Designing a nanobody against a bacterial YbjN domain-containing protein

The target is a bacterial YbjN domain-containing protein: MNNLLWDLVAVTTTSWAADADSGVVWAGEFDGRRGVRLVQDCRDATTVWFETGDITLRFDAHLFGRTDDVDLQRRFLKFNHKSWPVAVSFDRREDVYLTGRIPAAAVDADMLGVIVGAIHDGVERLFPHCLAAARRGRETSR

The starting nanobody, numbered sequentially along its chain, is: QVQLVETGGGLVQPGGSLRLSCTASGFTSSSYGMTWYRQAPGKQRELVAVIQRIVGATNYTDSVRGRFTISRDNTKNMVYLQMNSLKPEDTAVYYCNVYNSDSWGQGTQVTVSS

Predicted structure:
Amino acid sequence: MNNLLWDLVAVTTTSWAADADSGVVWAGEFDGRRGVRLVQDCRDATTVWFETGDITLRFDAHLFGRTDDVDLQRRFLKFNHKSWPVAVSFDRREDVYLTGRIPAAAVDADMLGVIVGAIHDGVERLFPHCLAAARRGRETSR
Amino acid sequence: QVQLVETGGGLVQPGGSLRLSCTASGFTSSSYGMTWYRQAPGKQRELVAVIQRIVGATNYTDSVRGRFTISRDNTKNMVYLQMNSLKPEDTAVYYCNVYNSDSWGQGTQVTVSS
């Protein structure tokens, strides 16, 4: 556990949640992770989780449930080609996440803002396509 | 679709200042972060500055850090680029854009004459 990195993340995320103009409506912790809740236009919200390690800061946000839609999966790969610091990935259950990790030594408050901004914009860009693919799958399986 | 209009460019001497403005309109313009890019003749378009939709986070390419400032007025849906201590290598057409979009405006020319 990196106490200095944790304190930076905790102080920064708390300050965002206290700022009515930030677009962050909650910050807190659960099970050794620091969370922030971001407002979205394409859906109600996104929760971003930070995990601080000695070597890296890890971060993730749930994007969508499992998809078998090949065109959507190709869209994820095309998104990843241009994207930093997050990429689209699947977890063990094949739920879709925006995830990333960066060296702990590279993290300051501005970088934390870049991370949550990239997640916010990634969700805005991709989530509508996830919904469209899910609707196509239901229509073809009838 | 997003429509982007850049203004505020001009001819300026080295060491001078300019303020660029970007007006974005369209269905999704207020949902994203905004960026400034520039393109000098014969070169690829390069990122200059970014301001995020949430938390107000900003970042800059190294060649402009400390000289340029990106800002946003959410009530007017406008984004600005304050350029100080201008150098001849800053000469380019400047474009604003919505994060990771293929939509581009006409840009605004900045010329720094030595």

All structures and binding outcomes here are computed predictions, and none has been measured.

The first design carries Arg53Tyr and scores about level with its parent, the starting nanobody. In the binder's CDR2 loop, Arg53 rests against target His120, whereas the tyrosine only grazes His120 and Ser22. A new hydrogen bond from binder Ser29 to target Asp41 may offset the looser fit. Arg53 is kept.

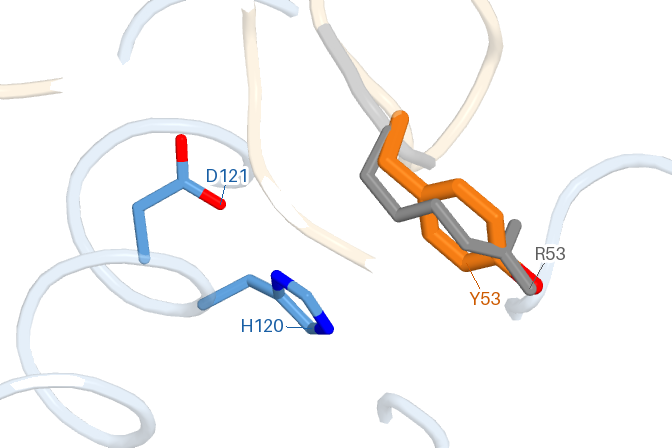
Arg53Tyr, with the old side chain in gray, the new one in orange, and target His120 and Asp121 in blue. Only one of the repeated predictions is pictured each time, with dashes for its possible hydrogen bonds; the text goes by what most predictions agree on, which may be fewer bonds.

Asn59Leu gives a far better predicted binder. Asn59, in CDR2, hardly reaches target Val114, but leucine lies against both Val114 and Trp84, a nonpolar patch that probably suits it better than an amide. Elsewhere, binder Gln52 and Asn100 gain hydrogen bonds to the target backbone at Val114 and Trp84, respectively, and Asn100 meets target Ser83, although binder Tyr99 loses its packing against target Asp121. This design becomes the parent.

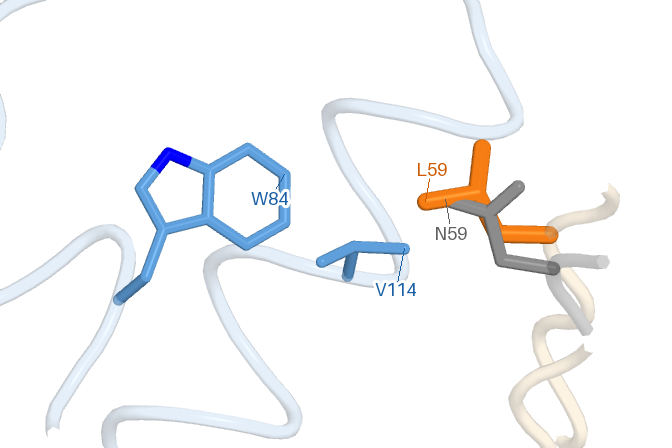
Asn59Leu beside target Trp84 and Val114.

Asn100Tyr, in CDR3, scores below the parent. The asparagine touches target Ser83, hydrogen-bonds to the backbone of Trp84 and uses its own backbone to bond with Arg125. Tyrosine trades these for packing against target Phe79 and Arg125, which apparently does not repay the lost hydrogen bonds.

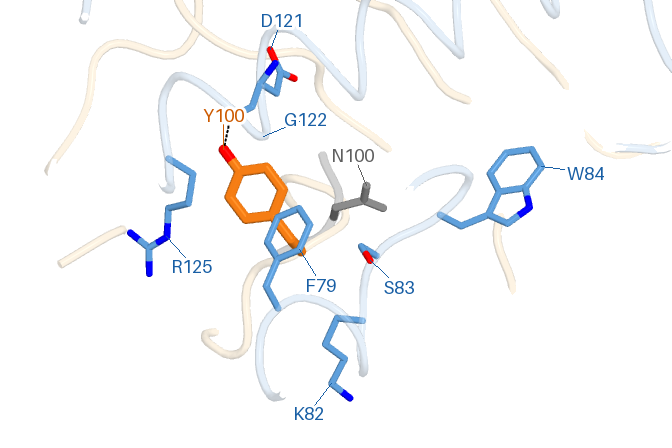
Asn100Tyr among target residues including Phe79, Ser83, Trp84 and Arg125.

With Gly33Ala, in CDR1, the modelled interface deteriorates sharply. Both residues make the same backbone hydrogen bond to target Asp121, and the losses appear in CDR3, where Tyr99 leaves target Ala118 and Asn100 leaves target Ser83 and Trp84. There may be so little room here that even a methyl group shifts the binder.

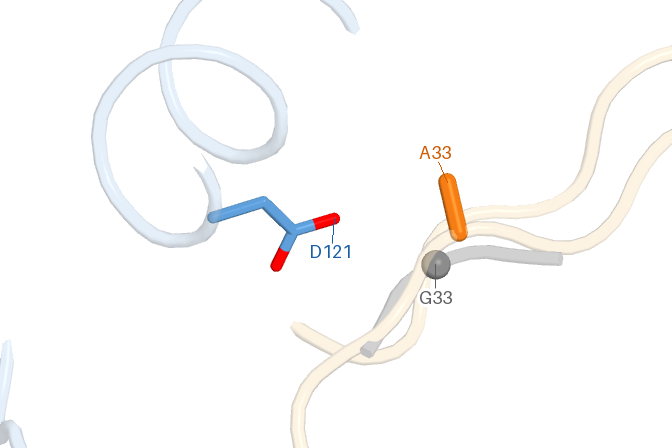
Gly33Ala next to target Asp121.

Tyr99Ser is disfavored by the calculation. This CDR3 tyrosine lies against target Ala118 and hydrogen-bonds to the backbone of Trp84. Serine preserves the binder's backbone bond to target Arg125, but touches and hydrogen-bonds to Asp121 in place of the other two partners, presumably being too short to reach them. Binder Asn100 also loses target Ser83 and Trp84.

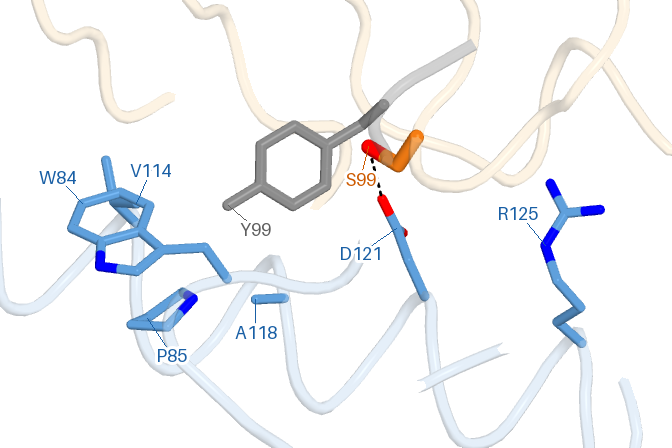
Tyr99Ser with target Trp84, Ala118, Asp121 and Arg125.

Tyr99Asp scores far below the parent. In place of the tyrosine's contacts with target Trp84, Ala118 and Arg125, there is no reliably predicted binding arrangement to inspect. Repulsion between the new carboxylate and nearby target Asp121 is plausible, but remains a conjecture.

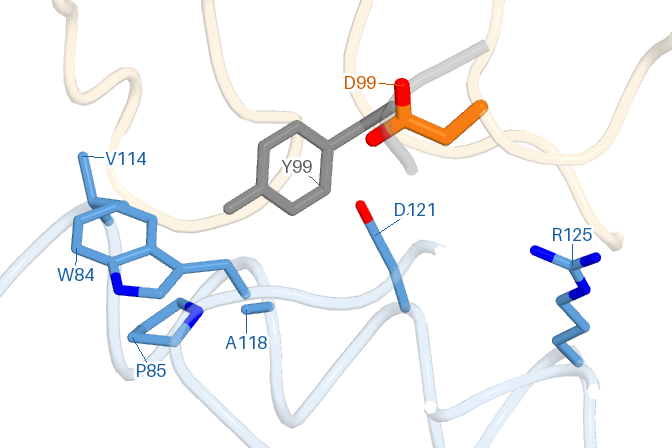
Tyr99Asp, shown with target Trp84, Ala118, Asp121 and Arg125.

The double mutation Arg53Lys + Asp102Gly yields a poorer predicted binder. Lysine maintains the arginine's contact with target His120, while glycine in CDR3 gives up most of the aspartate's contact with target Lys82. Binder Asn100 again parts from target Ser83 and Trp84. Removing a negative charge beside a lysine could be costly, but the effects of the two mutations cannot be separated.

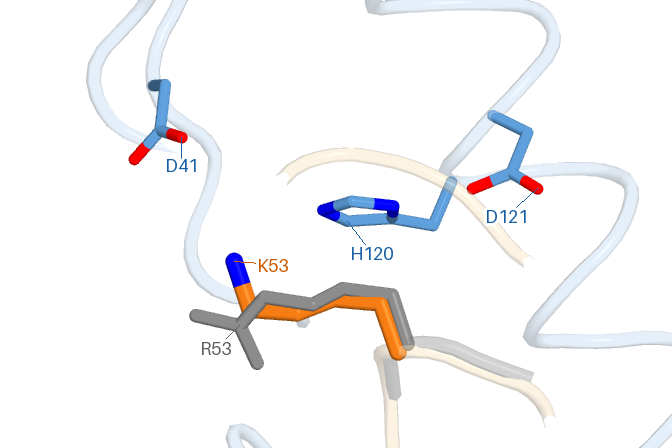
Arg53Lys near target Asp41, His120 and Asp121.

Tyr99Leu is markedly inferior by the score. Leucine merely brushes target Asp121 and retains none of the tyrosine's contacts with Trp84, Ala118 or Arg125. Binder Asn100 loses both its hydrogen bonds, and binder Tyr32 separates from target Glu124. In this parent, hydrophobicity alone at position 99 seems insufficient to keep CDR3 seated.

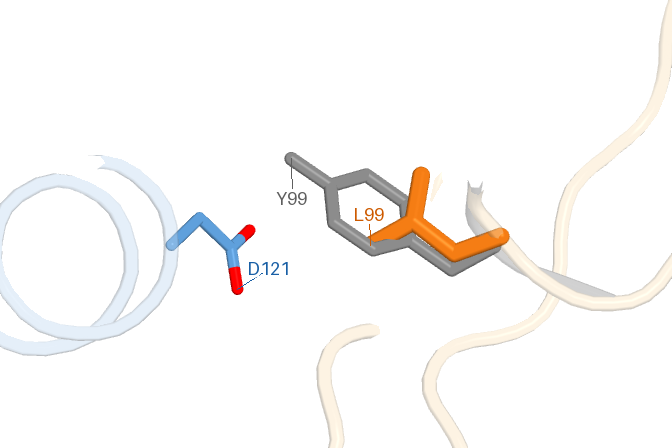
Tyr99Leu near target Asp121, with the old binder superimposed on the new pose.

Val55Trp is strongly disfavored by the calculation. In CDR2, Val55 nestles among target Trp16, Gly113 and Val116 and shares a backbone-to-backbone hydrogen bond with Ser22. With tryptophan, the binder cannot be placed with confidence. The indole is probably too large for the space that valine fills.

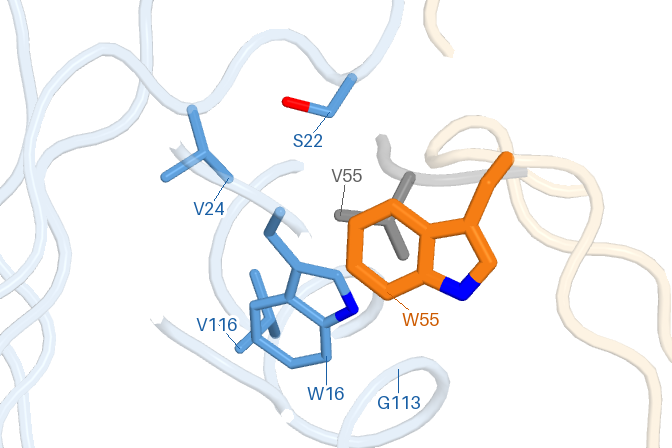
Val55Trp amid target Trp16, Ser22, Val24, Gly113 and Val116.

With Ile54Val, the modelled interface improves. The CDR2 isoleucine touches target Gly23, Val116 and His120, and valine, one carbon smaller, keeps only the latter two. The shorter branched side chain may fit more comfortably, although the contacts alone do not explain the gain. Val54 joins Leu59 in the parent.

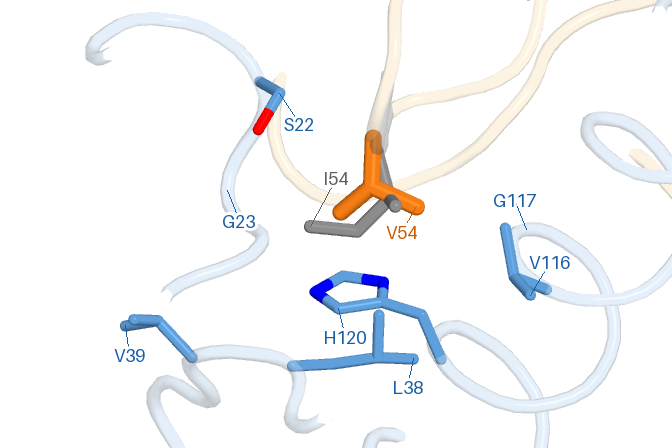
Ile54Val with target residues including Gly23, Val116 and His120.

Gln52Tyr + Tyr99Ile is superior by the score. In CDR2, Tyr52 gives up the glutamine's hydrogen bond to the backbone of target Val114, but extends its packing along the helix from Val114 and Gly117 to Ala118 and Asp121. Ile99 keeps the backbone bond to target Arg125 while relinquishing Trp84 and Ala118, so the new ring may take over some of the surface that the old one covered.

The rest of the interface also adjusts. Binder Ser31 meets target Glu124 and binder Asn100 meets target Lys82, while binder Tyr32 leaves target Asp121 and binder Leu59 leaves target Trp84 and Val114. Neither mutation can be credited alone, and both pass into the new parent.

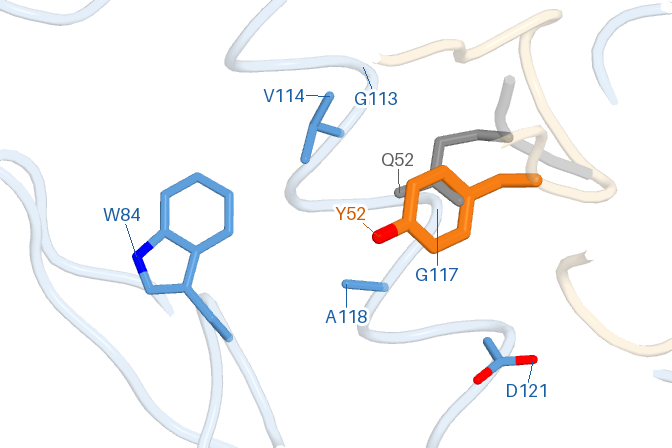
Gln52Tyr alongside target Val114, Gly117, Ala118 and Asp121.

Tyr52Ala makes a much poorer predicted binder. The ring's broad contact with the target helix shrinks to a glancing touch on Gly113 and Gly117, and the packing just gained by binder Ser31 and Asn100 disappears. This suggests that the parent relies on a large side chain at position 52.

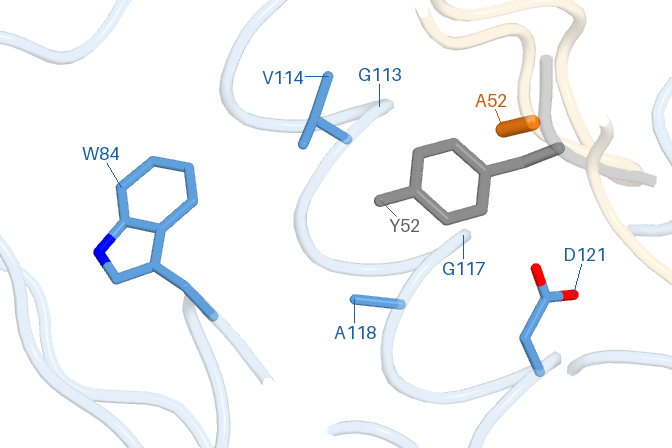
Tyr52Ala with target Gly113, Val114, Gly117, Ala118 and Asp121.

Gly33Phe falls far below the parent in score. Phenylalanine presses against target Asp121 but forfeits the glycine's backbone hydrogen bond to it. Binder Ser31 also loses its bond to target Asp41, and binder Tyr32 its contact with target Arg125. As with alanine, a side chain here appears to obstruct close approach.

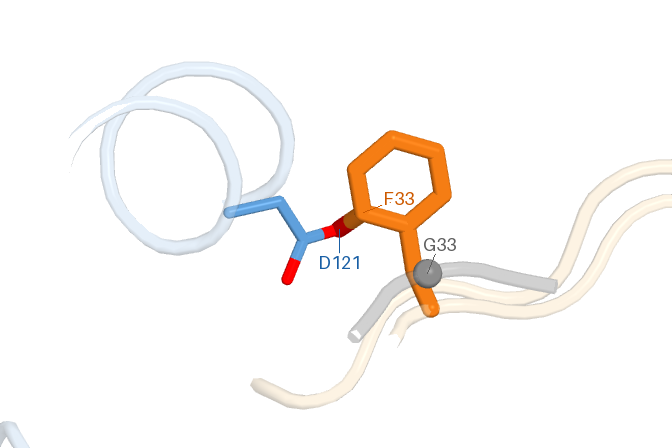
Gly33Phe beside target Asp121.

Ala57Ser, in CDR2, is inferior by the score. Serine retains the alanine's packing against target Gly113 and adds a hydrogen bond to its backbone, so the contacts offer no obvious cause. Taking a hydroxyl group out of water may cost more than the new bond returns.

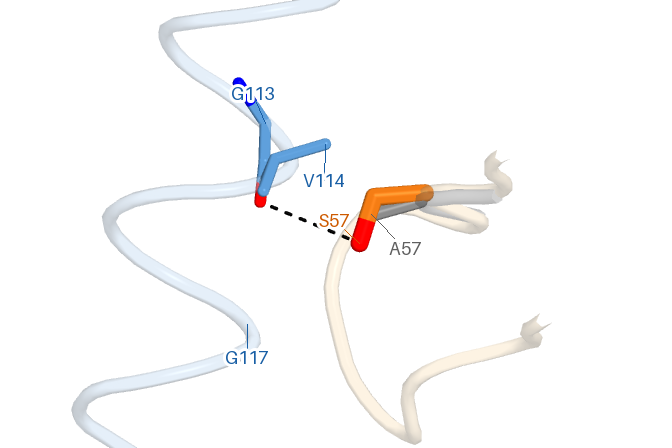
Ala57Ser near target Gly113, Val114 and Gly117.

With Val55Leu + Asp102Trp, the modelled interface deteriorates. Leu55 touches target Trp16, Ser22 and Val116, but lacks the valine's contact with Gly113 and its backbone bond to Ser22. Trp102 replaces a salt bridge to target Lys82 with packing against His81 and Lys82. Binder Tyr52 and Val54 also lose target Asp121 and Val116, respectively. Crowding in CDR2, the missing charge pair or both could be responsible.

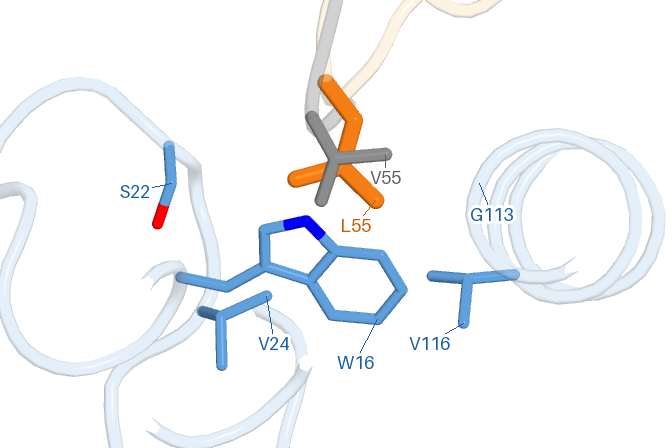
Val55Leu among target Trp16, Ser22, Val24, Gly113 and Val116.

Tyr52Trp is neither clearly favored nor disfavored by the calculation. Tryptophan covers target Val114, Gly117 and Ala118 as tyrosine does, though it misses Asp121. Either flat ring seems to suit this stretch of helix, and the parent keeps Tyr52.

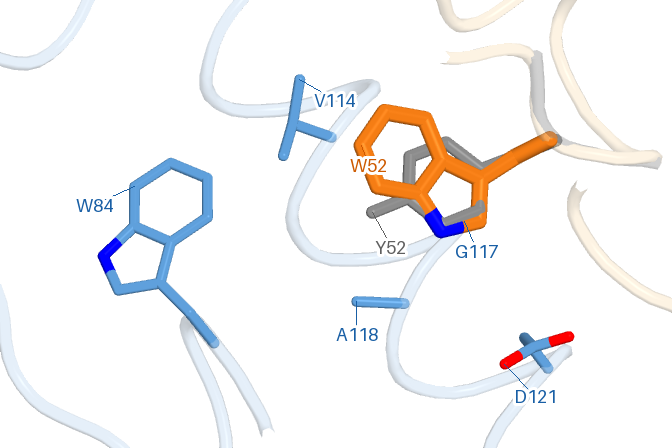
Tyr52Trp with target Trp84, Val114, Gly117, Ala118 and Asp121.

The best design overall is Gln52Tyr + Ile54Val + Asn59Leu + Tyr99Ile, which scores far above the starting nanobody and has a confidently predicted interface. Its sequence is: QVQLVETGGGLVQPGGSLRLSCTASGFTSSSYGMTWYRQAPGKQRELVAVIYRVVGATLYTDSVRGRFTISRDNTKNMVYLQMNSLKPEDTAVYYCNVINSDSWGQGTQVTVSS

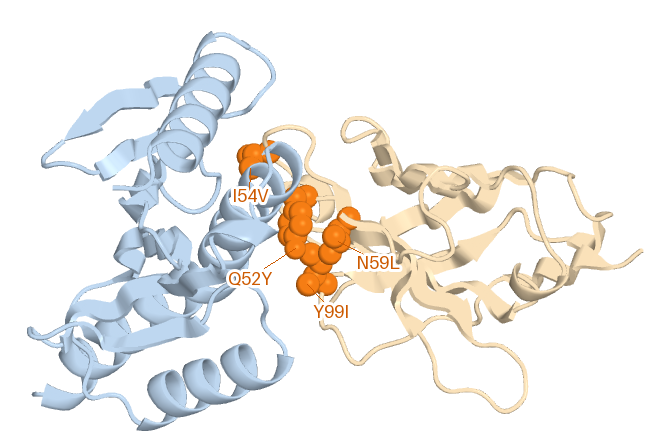
The whole final complex, with the target in pale blue, the binder in pale orange and the mutated side chains as orange spheres.

The predictions favor a binder whose CDR2 fits closely along the target helix from Gly113 to Asp121. An aromatic residue at binder position 52, tyrosine or tryptophan, covers the surface left open by the target's small Gly117 and Ala118. Compact nonpolar side chains are preferred nearby, with valine at 54 and 55 and alanine at 57, while position 53 accepts arginine or tyrosine. Leucine is strongly favored over asparagine at 59 when introduced, although its contacts do not persist in the final model.

Around this core, the calculation favors a set of polar links: binder Ser31 to target Asp41, the backbones of binder Gly33, Val55 and Ile99 to target Asp121, Ser22 and Arg125, respectively, and binder Asp102 to target Lys82. Binder Tyr32 adds packing against target Glu124 and Arg125. Position 99 does well with tyrosine, or with isoleucine in the company of Tyr52, and asparagine is preferred to tyrosine at 100. The binder changes to avoid, according to the predictions, are a side chain at 33, a small residue at 52, extra bulk at 55, a hydroxyl at 57, and serine, aspartate or leucine at 99.